# A minibinder against a Sphingobacterium DUF4286 family protein

The target was a DUF4286 family protein from Sphingobacterium, possibly a single domain of it.

Target sequence: MFLYNVSIIMEDTAHDSLLSWIKGHIQRHEAHDIKLLKMLDTPHEGQTYCLQVLVSNQDEIVKFQQEVLQEIQTLLGAEYAEKAFIFDSTMQYIDQV

Starting binder sequence: NVVDEDDDGKIKLLIIRGSYEAYKGDKLLLEADKRLLFWAKSFTDEDIKELKKLAIKLIKNDAKNALGTDDFTVKPTVEVD

A model of the two together, with the target as the first chain:
């Protein structure tokens, strides 16, 4: 079981337009069951929003990257260079007690 | 890897790849792979150094948030991909 997290960090001037686009993008990809979170305590300036998916294997992460993340990367390069960036994480669940 | 074939002309992508393991004593609590993706027209050596520092800061904060505690040791590794 894997958690894939995409943190999108954006400066205040980009916030309203980029967040609006992200919400629409998530709606267009509802089959991925994407969770959108705002990170409330960050060690840096700007606003951080996280897209999270819970998947059974890494091939599903690659599929998410190809179908969802690639468009986000294209948008950031084209319209939000130096104004937003991505920090992603692939995490595997380990048994806890 | 730097991705440099953007239609908007001269914007470049810098990718910093990182990983970490978080421990309490000898017990592995969390293992993660991470990437920082940043778009700009150019990257100086100082820009890359500052982005590596940012990646390490983000790795440590993510470990704290995931574990809900500061009571762990992390072994972060970062490199330009």
């Amino acid at each position: 079981m894997f958690l894939y997290n995409v943190s999108i960090i954006m400066e205040d001037t980009a916030h309203d337009s980029l967040l609006s686009w992200i919400k629409g993008h998530i709606q267009r990809h509802e089959a991925h069951d994407i969770k959108l979170l705002k990170m409330l305590d960050t060690p840096h300036e700007g606003q951080t929003y996280c897209l999270q998916v819970l998947v059974s294997n890494q091939d599903e992460i690659v599929k998410f990257q190809q179908e969802v993340l690639q468009e986000i990367q294209t948008l950031l390069g084209a319209e939000y260079a130096e104004k937003a960036f991505i920090f992603d994480s692939t995490m595997q669940y380990i048994d806890q007690v | 890897n730097v991705v440099d074939e953007d239609d908007d002309g001269k914007i470049k992508l810098l990718i910093i790849r990182g990983s970490y393991e978080a421990y309490k004593g000898d017990k592995l609590l969390l293992e993660a792979d991470k990437r920082l993706l940043f778009w700009a027209k150019s990257f100086t050596d100082e820009d890359i150094k500052e982005l590596k520092k940012l990646a390490i800061k983000l790795i440590k904060n993510d470990a704290k948030n995931a574990l809900g505690t500061d009571d762990f040791t992390v072994k972060p590794t970062v490199e330009v991909d």

Every structure and binding outcome described here was predicted by computation, and none was measured in an experiment.

## The binder's second strand and its helix

The first variant made the binder changes E31V and L37M, and its predicted binding was weaker than the starting design's. Both lay in the binder's second strand, which paired with a target strand. V31 gained a backbone hydrogen bond to target Q92, and M37 kept leucine's contacts with target Q73 and I86. Binder F38 lost touch with target E82, but the contacts offered little other explanation. The starting sequence remained the working design.

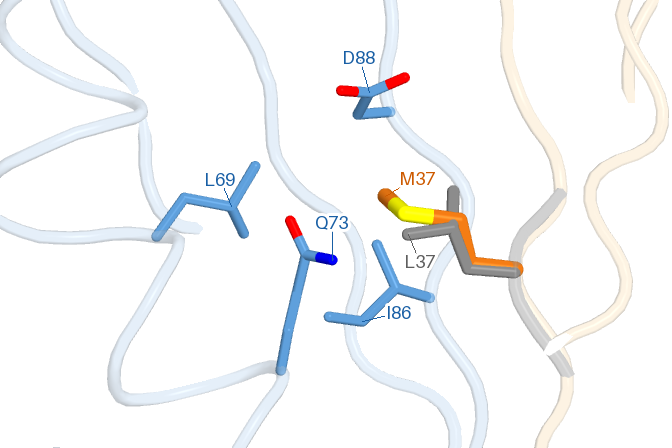
L37M is shown with target L69, Q73, I86 and D88, the old side chain in gray, the new in orange and target residues in blue. The close-ups each come from a single predicted structure, whose polar contacts are dashed; the description keeps to bonds found in a majority of the models.

With L13M and L58K, predicted affinity fell sharply. Position 13, in the binder's first strand, only grazed target Q73 with either residue. In the helix, L58 had rested against target H44 and F87, whereas lysine reached only F87, and binder L36 and F38 lost contacts too. A charge beside these rings was the likelier culprit, though it was not tested alone. Both changes were dropped.

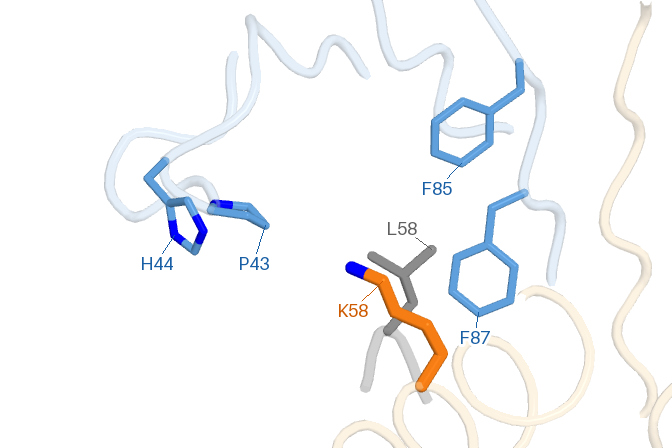
L58K is shown with target P43, H44, F85 and F87.

R35L with I59K came out far behind in the prediction and was discarded. Binder R35, in the second strand, had formed backbone hydrogen bonds and a salt bridge with target D88, while I59, in the helix, had leaned on target F87. The variant could not be placed reliably on the target, so its contacts were unknown. Leucine, however, cannot supply arginine's positive charge.

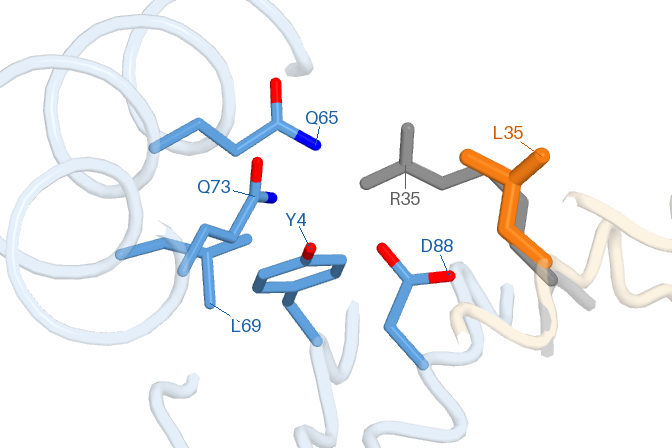
R35L is shown with target Y4, Q65, L69, Q73 and D88.

The combination R35Y, L36E and I59K was predicted to be strongly deleterious, and again no dependable binding geometry emerged. Besides removing the arginine and charging position 59, it put a carboxylate where binder L36 had met the ring of target F85. Any of the three could have contributed, and none was kept.

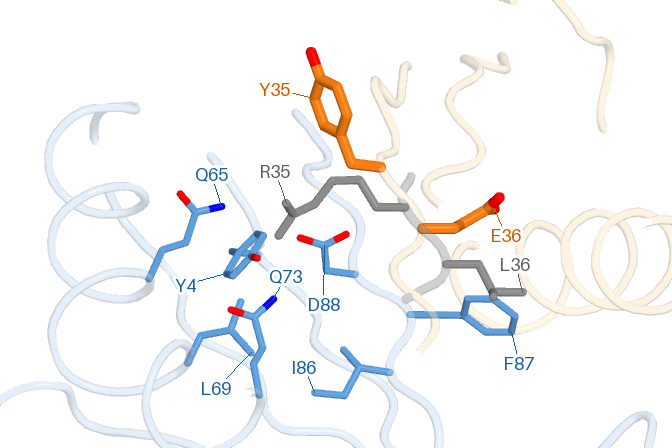
R35Y and L36E are shown with target Y4, Q65, L69, Q73, I86, F87 and D88.

## Around target F85, F87 and the P43 loop

E31V, F38Y and D62E together left predicted affinity about level. V31 stayed at the fringe of the interface, and Y38 sat against target E82 and F85 as phenylalanine had. In the helix, the longer E62 reached a hydrogen bond with target S89, while binder I59 slipped off target F87, perhaps offsetting it. The working design did not change.

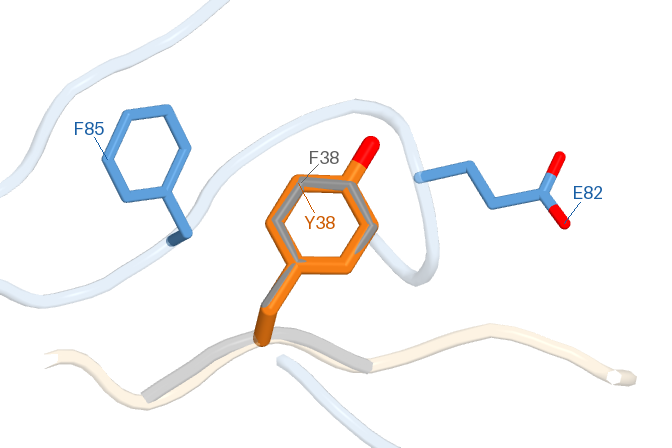
F38Y is shown with target E82 and F85.

The next variant, S19K, F38Y and K60I, came out ahead in the prediction and became the working design. Y38 again covered target E82 and F85. Neither position 19 in the binder's first strand nor position 60 in its helix touched the target consistently, before or after. The contacts therefore did not explain the gain, although an effect on the binder's own fold was possible.

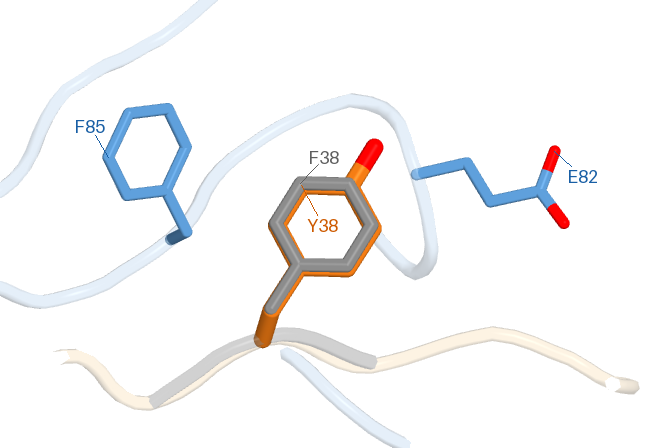
F38Y is shown beside target E82 and F85.

For R35L, A55W and N61M, predicted binding was much weaker. The helix actually gained contacts: W55 met target F87, which alanine had hardly reached, and M61 extended from target P43 to M39, T42 and H44. L35 kept the backbone hydrogen bonds to target D88 but lost the salt bridge and side-chain packing. That loss may have outweighed the additions, or the bulky tryptophan may have fitted poorly. The variant was set aside.

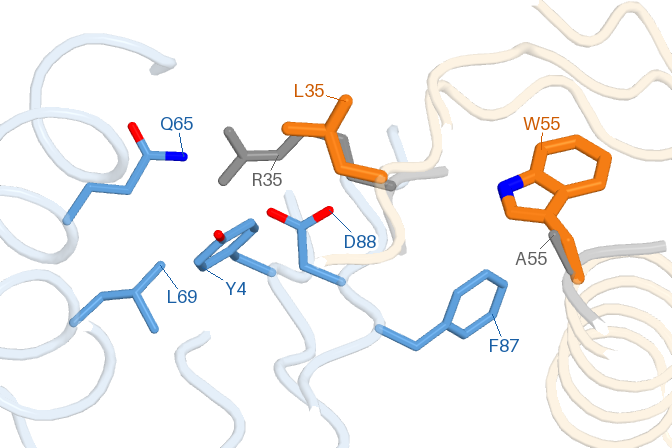
R35L and A55W are shown with target Y4, Q65, L69, F87 and D88.

K34T with K57W raised predicted affinity greatly, and both were carried into the working design. In the second strand, T34 still lay against target F87 and S89, though without lysine's hydrogen bond to S89. Threonine's branched side chain suits a β-strand and may have steadied the pairing, which now included backbone bonding between binder L29 and target I94. In the helix, W57 spread over target M39, T42, P43 and H44, where lysine had touched only P43. Binder L30 and D62 also gained packing on target Y93 and M91, respectively. Neither change could be credited separately.

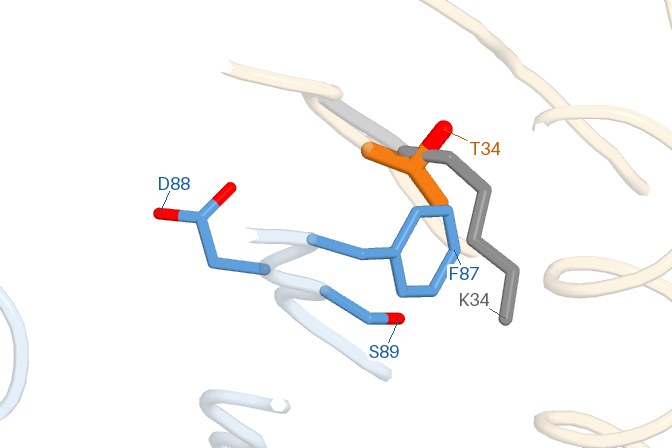
K34T is shown with target F87, D88 and S89.

## Along the paired strands

L37S with A66M was predicted to be neutral and was not adopted. S37 kept the backbone pairing with target I86 but gave up leucine's packing against I86 and Q73. Further along the helix, M66 added target L3 to alanine's contact with M91, while losing a backbone hydrogen bond to target Y93. Pairing with target Q92 and I94 also lapsed, so the outcome concealed several lost contacts.

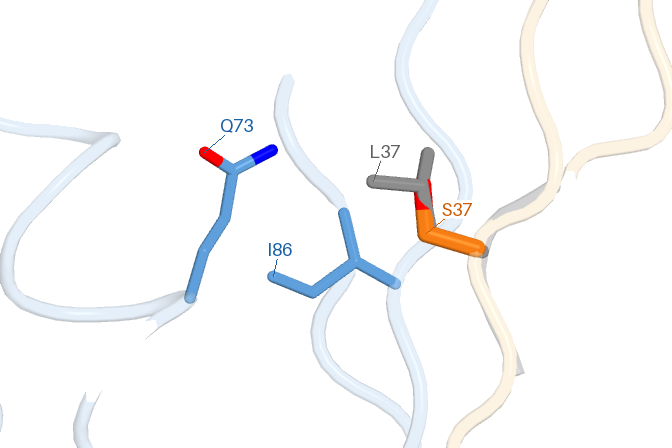
L37S is shown with target Q73 and I86.

Predicted binding barely moved with L37M and W57K, and the working design stood. M37 added target D88 to leucine's contacts. The restored K57 touched only target P43, but binder L58 and N61 regained target H44 and P43, respectively. This suggested that the tryptophan was replaceable and that K34T mattered in the earlier gain, although compensation by M37 could not be excluded.

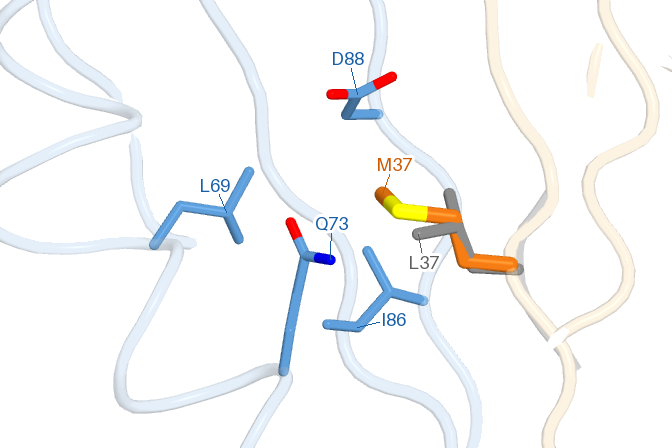
L37M is shown with target L69, Q73, I86 and D88.

A variant bearing L28F, D33N and I59R came out level in the prediction and was not retained. In the second strand, F28 kept packing on target I94 and added backbone pairing with D95. N33 paired with target T90 as aspartate had, through backbone atoms. R59 still lay against target F87, as arginine's long chain and flat tip allow, so a positive charge at 59 was not necessarily harmful.

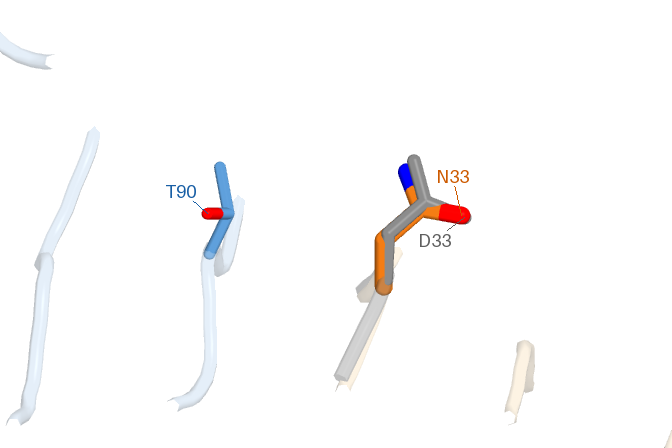
D33N is shown with target T90.

I11V and A66G had no appreciable effect on predicted affinity, and neither was kept. V11, in a binder loop, touched target G77 as well as A81. G66 lost alanine's methyl contact with target M91 but preserved the backbone hydrogen bond to Y93. Smaller side chains seemed acceptable at these edges of the interface.

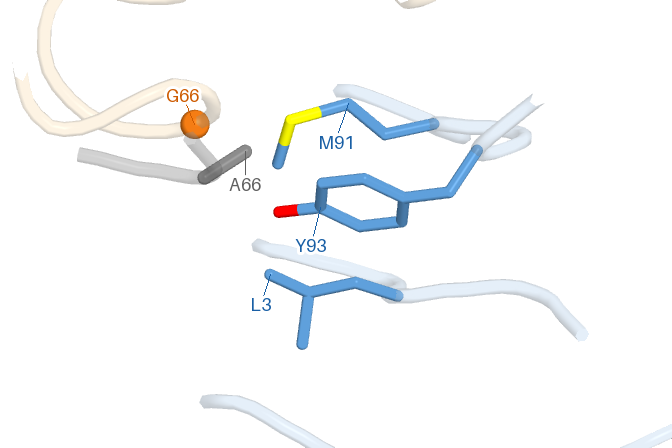
A66G is shown with target L3, M91 and Y93.

Applied to the current working design, E31V with D62E was predicted to be neutral and was left out. V31 reproduced glutamate's backbone pairing with target Q92 and its packing on I94, so the charge appeared unnecessary. E62 kept aspartate's hydrogen bond to target S89 and contact with M91, but moved off F87.

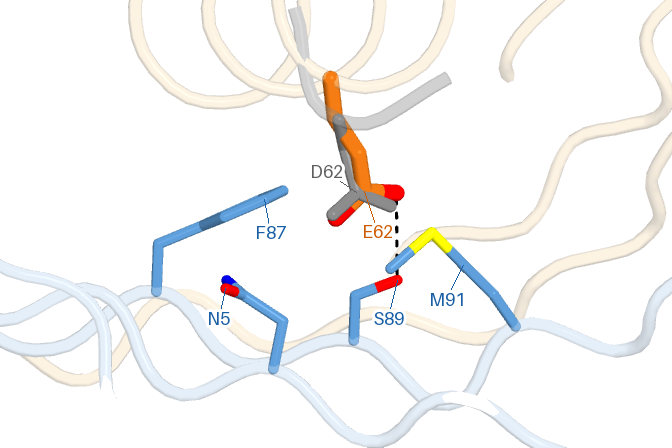
D62E is shown with target N5, F87, S89 and M91.

A32H, D33L and L54I lowered predicted affinity and were rejected. In the second strand, H32 added packing and a hydrogen bond with target S89 to alanine's contact with M91, and L33 still paired with target T90. In the helix, I54 kept target H44 and F85. Elsewhere, binder W39 lost target F85 and binder D62 lost target F87, though other residues gained contacts with both rings. Crowding by histidine was conceivable, but the contacts did not settle the cause.

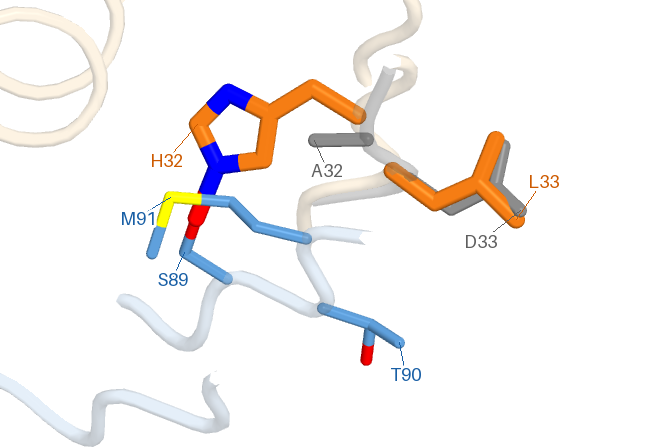
A32H and D33L are shown with target S89, T90 and M91.

R35I, L36Y and I59V finished far behind in the prediction and went no further. I35 retained the backbone bonds to target D88 but could not form the salt bridge. Y36 broadened leucine's contact with target F85 to include I86 and F87, while the shorter V59 scarcely reached F87. As in each earlier replacement of R35, the missing charge pair was a plausible cause, with accompanying changes clouding the picture.

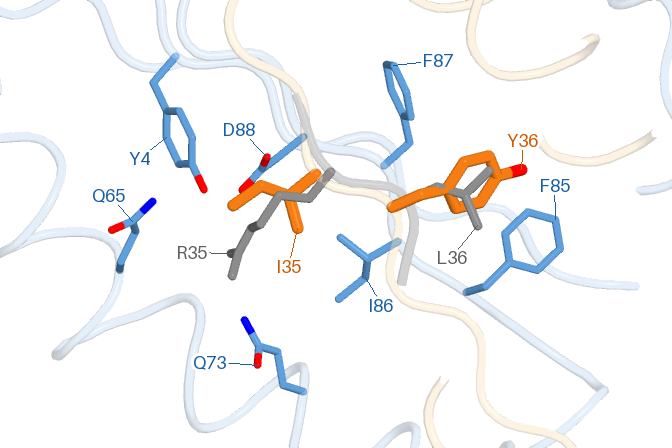
R35I and L36Y are shown with target Y4, Q65, Q73, F85, I86, F87 and D88.

## The helix face and both ends of the strand

Predicted binding was essentially unchanged by L30I, A55N and D62T, which were not carried forward. I30 covered target M91 and Y93 as leucine had, and N55, like alanine, only brushed target F87. T62 kept F87 but lost target M91 and the hydrogen bond to S89. That bond seemed dispensable, perhaps because new ones formed, including one from binder N65 to target Q52.

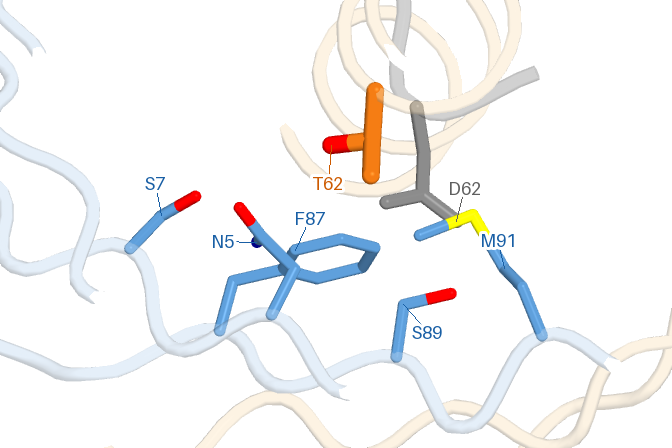
D62T is shown with target N5, S7, F87, S89 and M91.

K27R, L37M and D62E were predicted to be neutral as a set, leaving the working design in place. At the near end of the second strand, R27 formed a salt bridge with target D95, which lysine had barely approached. M37 again added target D88, and E62 again left target F87. A salt bridge near the target's terminus may have been too exposed to water to add much.

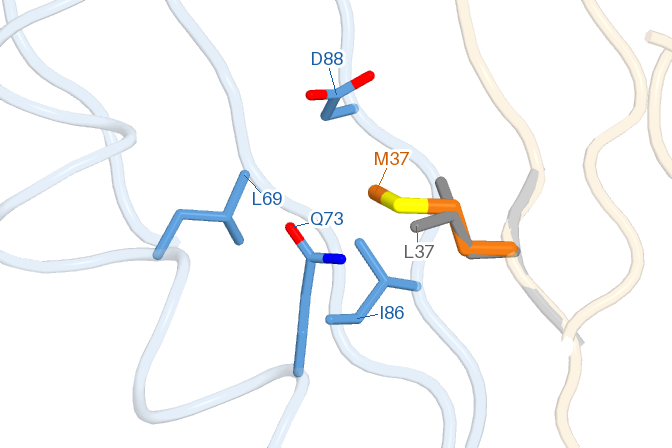
L37M is shown beside target L69, Q73, I86 and D88.

With E31V, D45E and D62E, predicted affinity held steady, and the working design was retained. Helix position 45 made no lasting contact with the target as either acid. V31 kept target Q92 and I94, and E62 kept target S89 and M91 but not F87, echoing the variant that carried only those two changes.

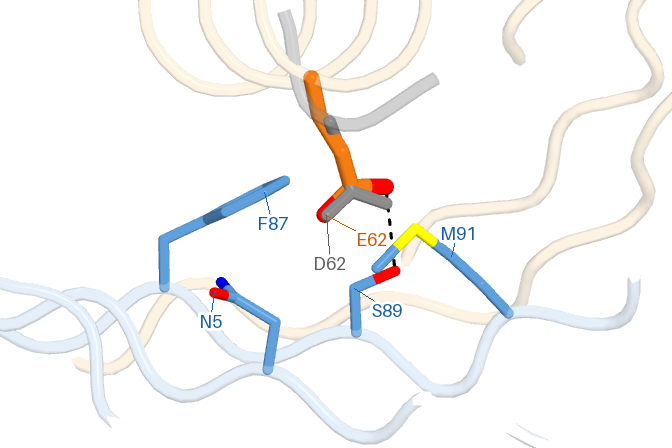
D62E is shown beside target N5, F87, S89 and M91.

Y20K, W39F and L58F came out even in the prediction and were not adopted. Position 20, in the first strand, remained marginal near target M91. F39 kept tryptophan's packing on target Q73, L76, G77 and A81 and its backbone pairing with E82, but lost F85 and I86. F58 reached beyond target F87 to S7, I9, M39, H44 and T48. The larger ring at 58 may have compensated for the smaller one at 39.

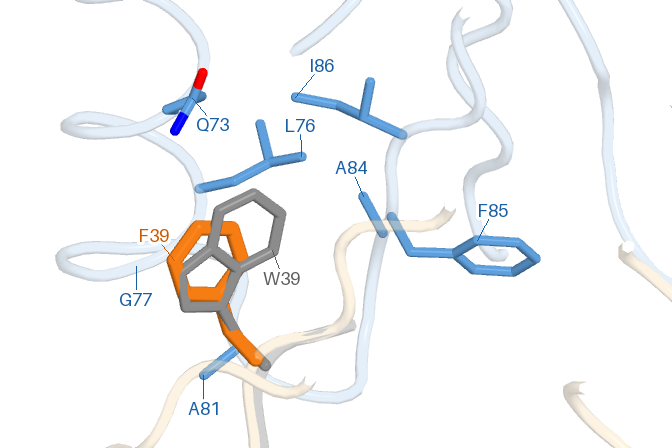
W39F is shown with target Q73, L76, G77, A81, A84, F85 and I86.

## The whole interface

The best design overall carried S19K, K34T, F38Y, K57W and K60I. Its predicted binding was far stronger than the starting design's, and its interface was modelled with confidence.

Final binder sequence: NVVDEDDDGKIKLLIIRGKYEAYKGDKLLLEADTRLLYWAKSFTDEDIKELKKLAIWLIINDAKNALGTDDFTVKPTVEVD

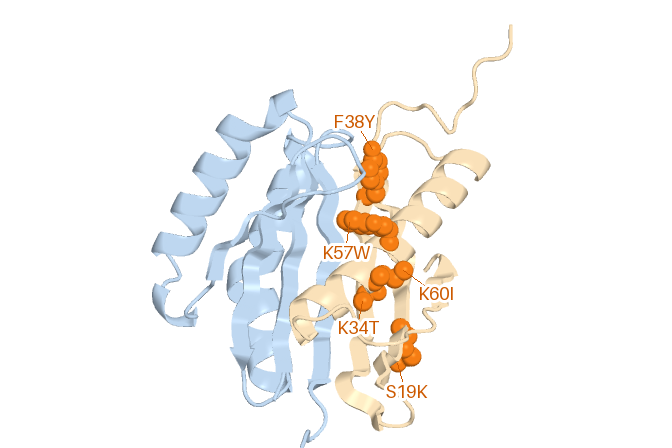
The final complex is shown with the target in pale blue, the binder in pale orange and the side chains that differ from the start as orange spheres.

The predictions favored a binder that extended the target's sheet, with binder residues 29 to 39 pairing along target I94 to E82, and a helix lying alongside. The strongest side-chain preference appeared to be arginine at binder 35, opposite target D88. Every variant replacing it was predicted to bind far more weakly, although all carried other changes.

Around it, the predictions favored nonpolar cover for target F85 and F87, supplied by binder L36, Y38, L54, L58 and I59, with threonine at 34. They also supported an aromatic ring at binder 39 against target Q73 to A81, and a branched aliphatic residue at 30 against target M91 and Y93. Tryptophan at 57 covered the target's P43 loop but appeared replaceable, and binder 31, 62 and 66 accepted varied side chains.

Besides losing R35, the changes to avoid on this evidence were lysine at 58 or 59, glutamate at 36, and the combination of H32, L33 and I54, none of them tested singly. Extra contacts alone were no assurance of stronger predicted binding.